# Minibinder designs against a Kribbella MoaD/ThiS family protein

Target, a MoaD/ThiS family protein from Kribbella: MIAVRLPTVLRPFAGGAERVEVEGTTVAEAFAALESPLRRRLTDEQGGLRRHVNIYLRDDNIRDLDGLDTPLADGDELLVLPSVAGG

Starting binder: SIRFPRRLRRGGRLLYIFELEDGSFVHIEVSPDGSRIRVYQQSIDGEVRRLTPEEIEEVIEIVDRNFDEEYRELKEEIRALLERALRRLRQ

Co-folded model of the target and the binder:
Amino acid sequence: MIAVRLPTVLRPFAGGAERVEVEGTTVAEAFAALESPLRRRLTDEQGGLRRHVNIYLRDDNIRDLDGLDTPLADGDELLVLPSVAGG
Amino acid sequence: SIRFPRRLRRGGRLLYIFELEDGSFVHIEVSPDGSRIRVYQQSIDGEVRRLTPEEIEEVIEIVDRNFDEEYRELKEEIRALLERALRRLRQ
Repeated sequence: MIAVRLPTVLRPFAGGAERVEVEGTTVAEAFAALESPLRRRLTDEQGGLRRHVNIYLRDDNIRDLDGLDTPLADGDELLVLPSVAGG
Repeated sequence: SIRFPRRLRRGGRLLYIFELEDGSFVHIEVSPDGSRIRVYQQSIDGEVRRLTPEEIEEVIEIVDRNFDEEYRELKEEIRALLERALRRLRQ
């Protein structure tokens, strides 16, 4: 099982949950297993990661790894953070 | 209380983040060589703005009072970075 940990702003899309557990051997598979309201906040209709969404595996942004193809092991946690062009 | 305190990496930079009670986040970005420290707050609407020295002082007080014991080492690291950022803005 993979844990997806949510900031307060995203919890309404997961029924108020602080974290959601899904199965997946890659980030893409884990996100595809999320229920529709939350999944649509993280990925677009082609399954790509939305550009203002940041996903961290341990301490690293997955964009610095293999992106959505980044492999996952049982017990891994994905931290979801919204990112906005700042400024 | 402080939620989700993390030290993260992005493209060679360090990113220290934590969530405030109102759901906003404080971001502390440290350049790869450690020479630049920028402190931002991201609102629940997603808007990001750079903090003034007075706002950084307020965040230091929040950090001092609101970190859980399990995050004590990260708390001290965050506090030190905020003080460094404050000193540089006052130069």

Every structure and binding outcome here was computed, and none was measured.

Design 1. The edit R9->Y replaced an arginine in the binder's first strand that paired its backbone with target D59 and N61 and formed salt bridges with target D59 and D60. Where this edit was made, predicted affinity fell sharply. The variant could not be placed reliably on the target, so no contacts explained the drop, though tyrosine's bulk may have suited the site poorly. The starting binder remained the parent sequence.

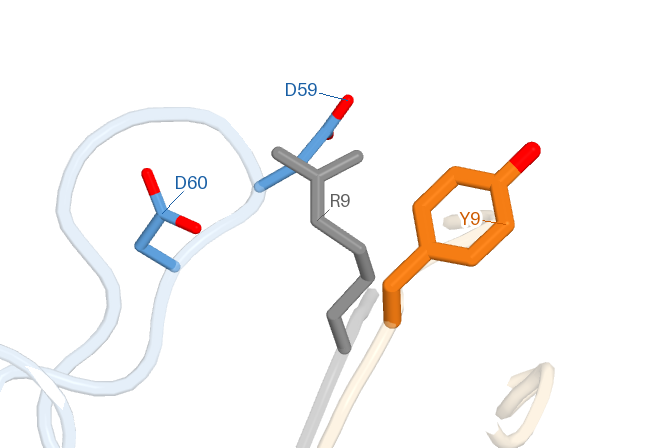
R9->Y beside target D59 and D60, with the old side chain gray, the new one orange and target residues blue. Dashes in these pictures mark polar contacts in a single prediction; some don't hold up in repeat predictions, and the text doesn't count them.

Design 2. Q42->T changed a fourth-strand residue that only grazed target P82, S83 and V84. The T42 form was predicted to grip the target more tightly and became the parent sequence. T42 rested against target P82, binder Y40 and I44 picked up target V84 and P7 respectively, and binder R10 hydrogen-bonded to the backbone of target G87. Threonine's short, branched side chain favors strands and probably fitted this nonpolar stretch better.

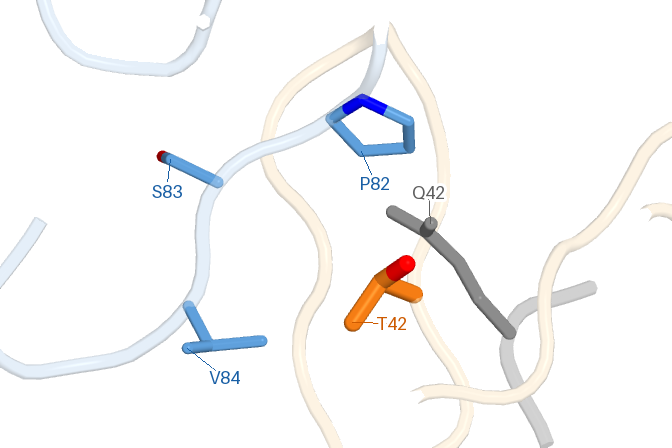
Q42->T with target P82, S83 and V84.

Design 3. R9->Y was combined with R10->M. Binder R9 had bridged to target D59 and D60, while R10 lay against target N61, R63 and D64, with a salt bridge to D64 and a hydrogen bond to G87. Computationally, this binder bound less well than the parent sequence and was dropped. Y9 kept the backbone pairing and leaned on target D59, and M10 turned to target V84. Neither formed salt bridges, a plausible cost that could not be divided between the edits.

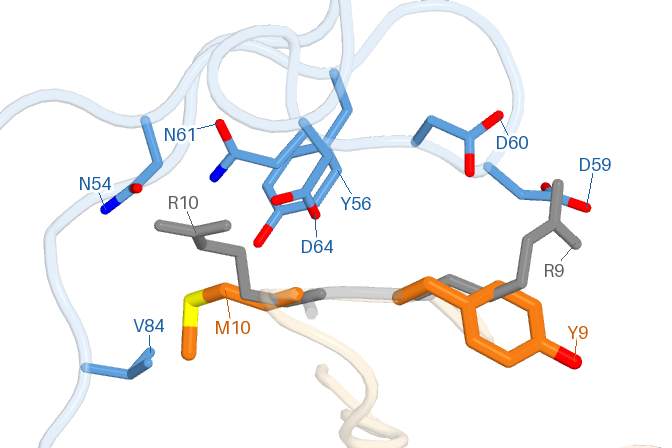
R9->Y and R10->M among target residues including D59, D60, N61, D64 and V84.

Design 4. I44->P altered a loop residue that nestled among target P7, V9, L10, L81 and P82 and hydrogen-bonded through its backbone to target H52. With proline there, the binder was expected to bind about equally well, and the edit was not kept. P44 only brushed target V9, while binder T42 gained a hydrogen bond to the backbone of target S83. The contacts did not explain why losing so much packing cost so little.

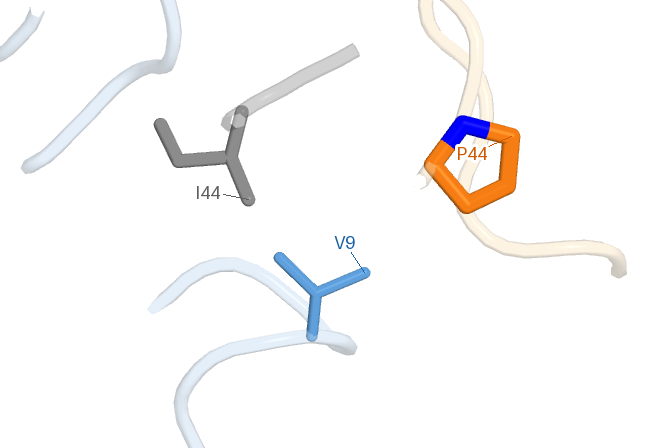
I44->P near target V9, with the old binder laid onto the new pose.

Design 5. Q41->L changed a fourth-strand residue that had no lasting contact with the target. In predicted binding, this design outperformed the parent sequence and replaced it. L41 also stayed off the target, although binder R10 gained a hydrogen bond to the backbone of target G86. The benefit was probably indirect, perhaps a steadier strand between binder Y40 and T42.

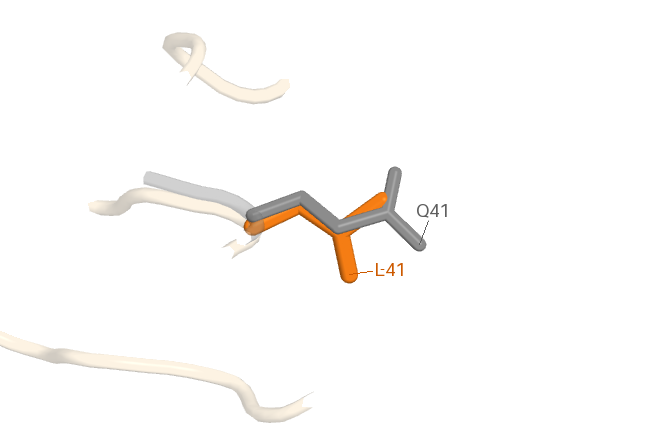
Q41->L, with no target residue close enough to draw.

Design 6. L8->N and R9->H were made together in the first strand. L8 had lain against target Y56 and D59, next to the backbone pairing and salt bridges of binder R9. With these edits, predicted binding weakened greatly, and neither was kept. No dependable model of the complex emerged. A polar asparagine may have been a poor partner for the ring of target Y56, but this design did not separate the edits.

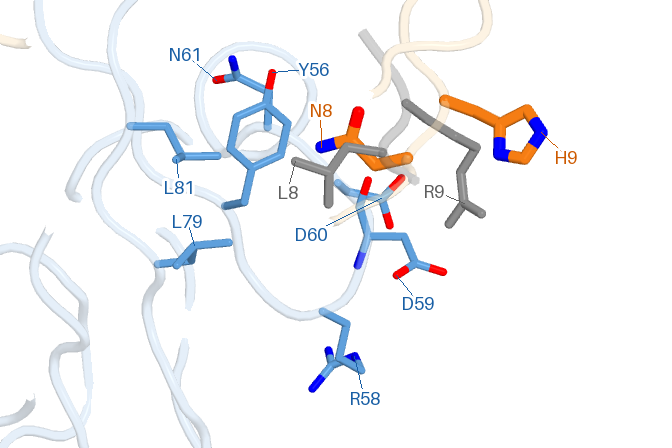
L8->N and R9->H laid onto the earlier design's pose, near target residues including Y56, D59, D60 and L79.

Design 7. I17->V and Y40->V shortened residues in the second and fourth strands that touched target L81 and V84 respectively. Where both edits were made, modelled affinity slipped, so the parent sequence stayed. V17 still reached target L81, but V40 lost the target, and binder R10 let go of target G86 and G87. A looser hold on the target's C-terminal tail was a likely cause, though neither edit was tested alone.

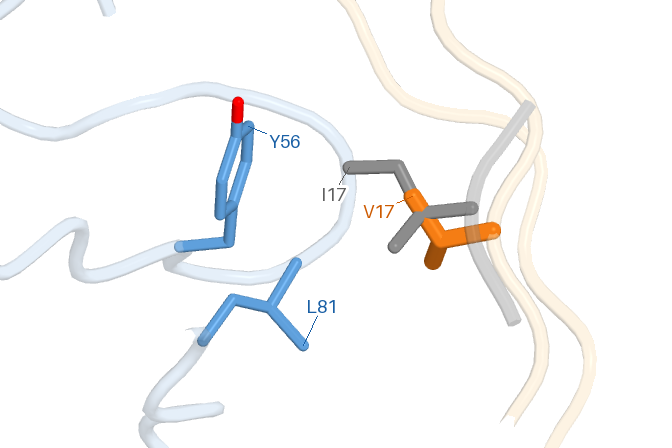
I17->V with target Y56 and L81.

Design 8. F4->R replaced a loop residue lying against target R5, and I17->A trimmed the side chain that met target L81. This form was predicted to hold the target more tightly, and both edits were carried forward. R4 stayed against target R5 despite their like charges, and A17 hardly reached target L81. Binder R6 gained a salt bridge with target E77, binder R13 a hydrogen bond to the backbone of target G86, and binder L15 a contact with target V84. These gains elsewhere may have outweighed the local costs.

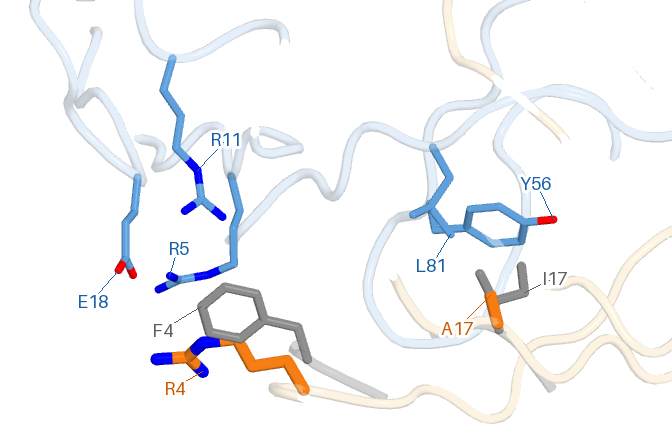
F4->R and I17->A with target R5, R11, E18, Y56 and L81.

Design 9. I44->P was paired with I78->V. I44 had sat among target V9, L10, L81 and P82, with its backbone bonded to target H52, whereas I78, in the second helix, had no consistent target contact. Computationally, the binder carrying both compared very unfavorably with the parent sequence and was discarded. P44 merely skimmed target V9, and V78 remained off the interface. The vacated hydrophobic patch seemed the likelier cause, though the pair alone could not establish that.

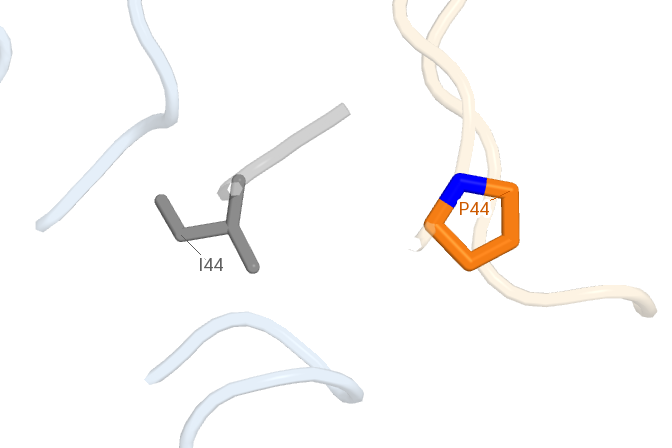
I44->P, with the old binder laid onto the new pose and no target residue near enough to draw.

Design 10. I44->P was made alone, replacing the isoleucine that covered the same patch and bonded to target H52. The binder was expected to bind far worse, and I44 was retained. P44 again only grazed target V9, and binder R10 and R13 lost their hydrogen bonds to the target's tail. Proline lacks both isoleucine's reach and a backbone NH, which may have mattered here. The same edit had been neutral in design 4, so its cost apparently depended on the surrounding sequence.

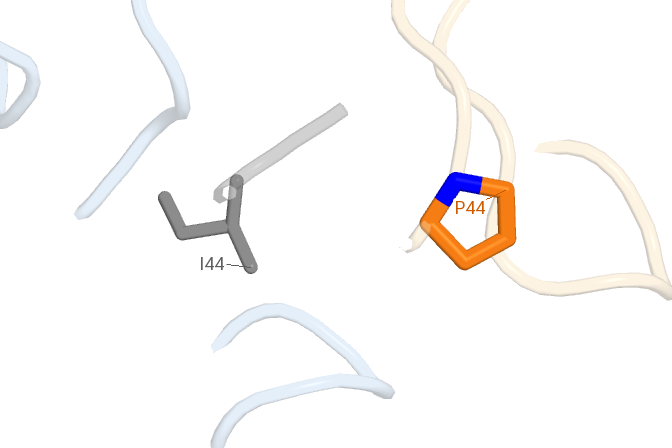
I44->P, shown by overlaying the old binder on the new pose, with no target residue in drawing range.

Design 11. R88->L changed a second-helix residue with no persistent target contact. In predicted standing, the design roughly matched the parent sequence, which was kept. L88 did not engage the target either, so the change from charged to nonpolar probably had little bearing on the interface.

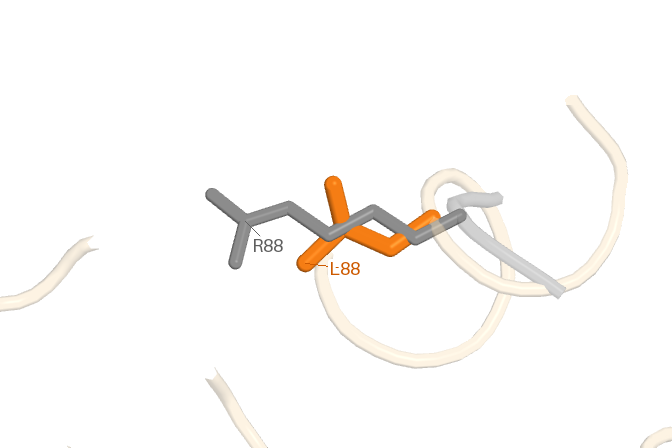
R88->L, with no target residue near enough to show.

Design 12. R3->K changed a loop residue that formed a salt bridge with target E18 and sat near the like charge of target R11. With lysine, predicted binding held about steady, and the edit was not adopted. K3 lost the salt bridge and remained near target R11, suggesting that the bridge contributed little.

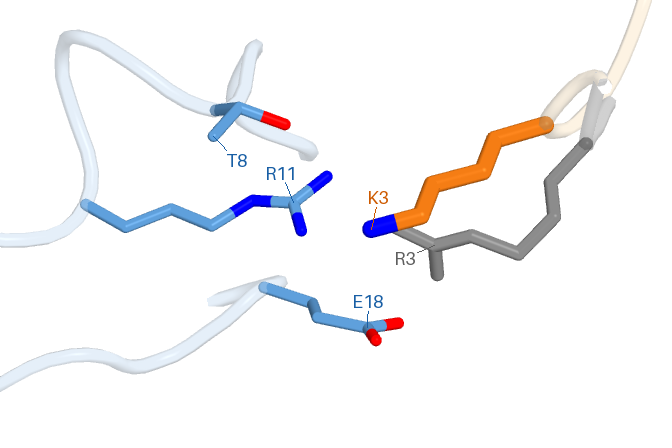
R3->K with target T8, R11 and E18.

Design 13. E29->P and E73->P replaced a third-strand residue that lightly touched target A85 and a second-helix residue off the interface. Where these edits were made, computed affinity dropped steeply, and both were set aside. Neither proline held on to the target. Binder E19 gained a salt bridge with target R11, but binder R10, R13 and L15 lost contacts with the target's tail. Proline interrupts backbone hydrogen bonding in strands and helices, so either edit could have distorted the fold.

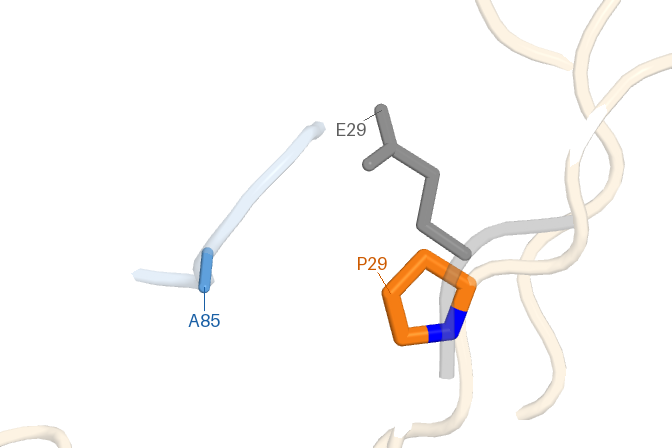
E29->P with target A85.

Design 14. S43->G removed a fourth-strand side chain in marginal contact with target P82. The G43 form was predicted to grip the target less tightly, so serine stayed. G43 made no lasting contact, and although binder T42 gained a hydrogen bond to target S83, binder R3 lost its bridge to target E18 and binder R10 released target G87. Glycine's flexibility may have loosened the segment carrying binder T42 and I44.

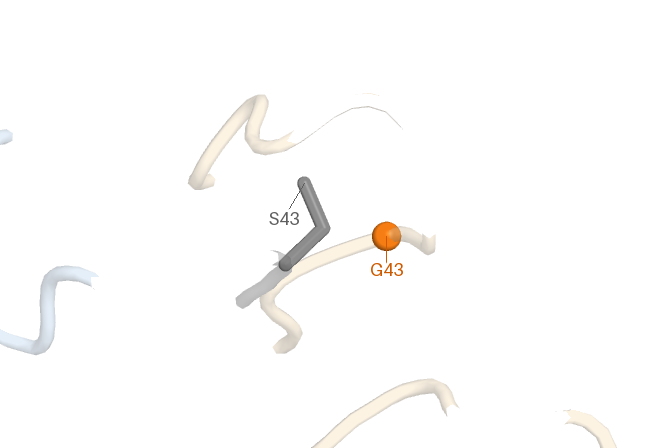
S43->G, with the old binder laid onto the new pose and no target residue close enough to draw.

Design 15. R4->D reversed the charge next to target R5, and H27->Q replaced a third-strand residue resting on target P82 and V84. Computationally, this binder compared favorably with the parent sequence and took its place. D4 only brushed target R5 and L79, while Q27 hydrogen-bonded to the backbone of target P82 and stayed against V84. Binder V48 also reached target A85. Relief of charge repulsion, the new hydrogen bond or both may have helped.

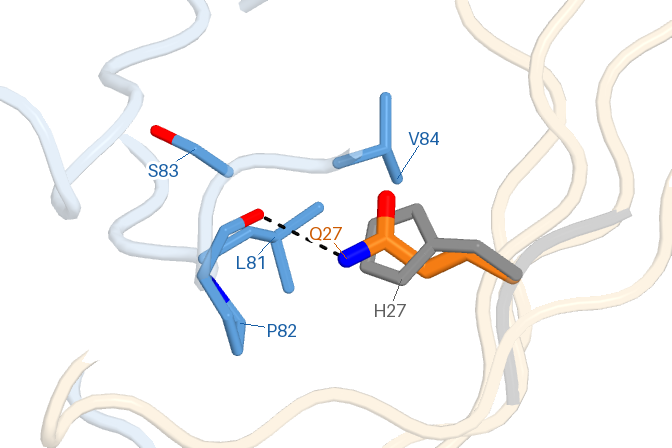
H27->Q with target L81, P82, S83 and V84.

Design 16. R9->H replaced the arginine that paired its backbone with target D59 and N61 and bridged to target D59 and D60. With histidine there, the binder was expected to bind about equally well, and R9 was retained. H9 gave up the salt bridges but kept the backbone pairing and lay against target D59. The bridges therefore seemed dispensable in this sequence, which cast suspicion on L8->N in design 6, although that design had a different parent sequence.

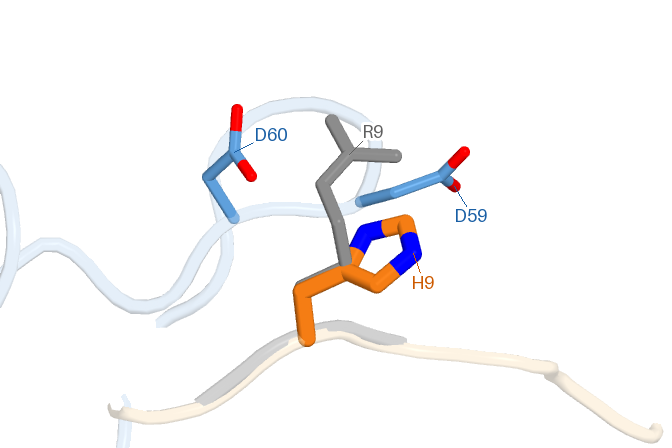
R9->H with target D59 and D60.

Design 15 was the best overall, with a confidently modelled interface and far better predicted binding than the starting binder. It carried F4->D (by way of arginine), I17->A, H27->Q, Q41->L and Q42->T.

Final binder: SIRDPRRLRRGGRLLYAFELEDGSFVQIEVSPDGSRIRVYLTSIDGEVRRLTPEEIEEVIEIVDRNFDEEYRELKEEIRALLERALRRLRQ

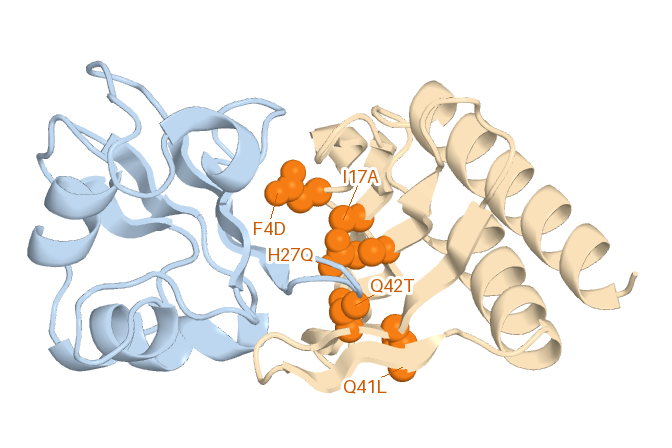
The whole final complex, with the target pale blue, the binder pale orange and side chains that differ from the start as orange spheres.

Against this target, the predictions favored a binder strand whose backbone paired with target D59 and N61 at position 9. Arginine or, in the final sequence, histidine served there, while both tyrosine designs fared worse. On either side, binder R6 and R10 supplied positive charges for target E77 and D64, and nonpolar binder L8 covered target Y56 and L79. Binder E19 added hydrogen bonds to target T8.

The predictions also favored hydrophobic side chains at binder F25 and I44 for the patch formed by target P7, V9, L10, L81 and P82. Binder L15, Y40 and V48 gave nonpolar cover around target V84, helped by compact T42 and the hydrogen-bonding Q27, with leucine preferred at neighboring position 41. They disfavored glycine at binder position 43 and, in the later parent sequence, proline at 44. Paired edits that made position 8 polar, removed the charge at 10, shrank 40 or put prolines into a strand and a helix were also predicted to weaken binding.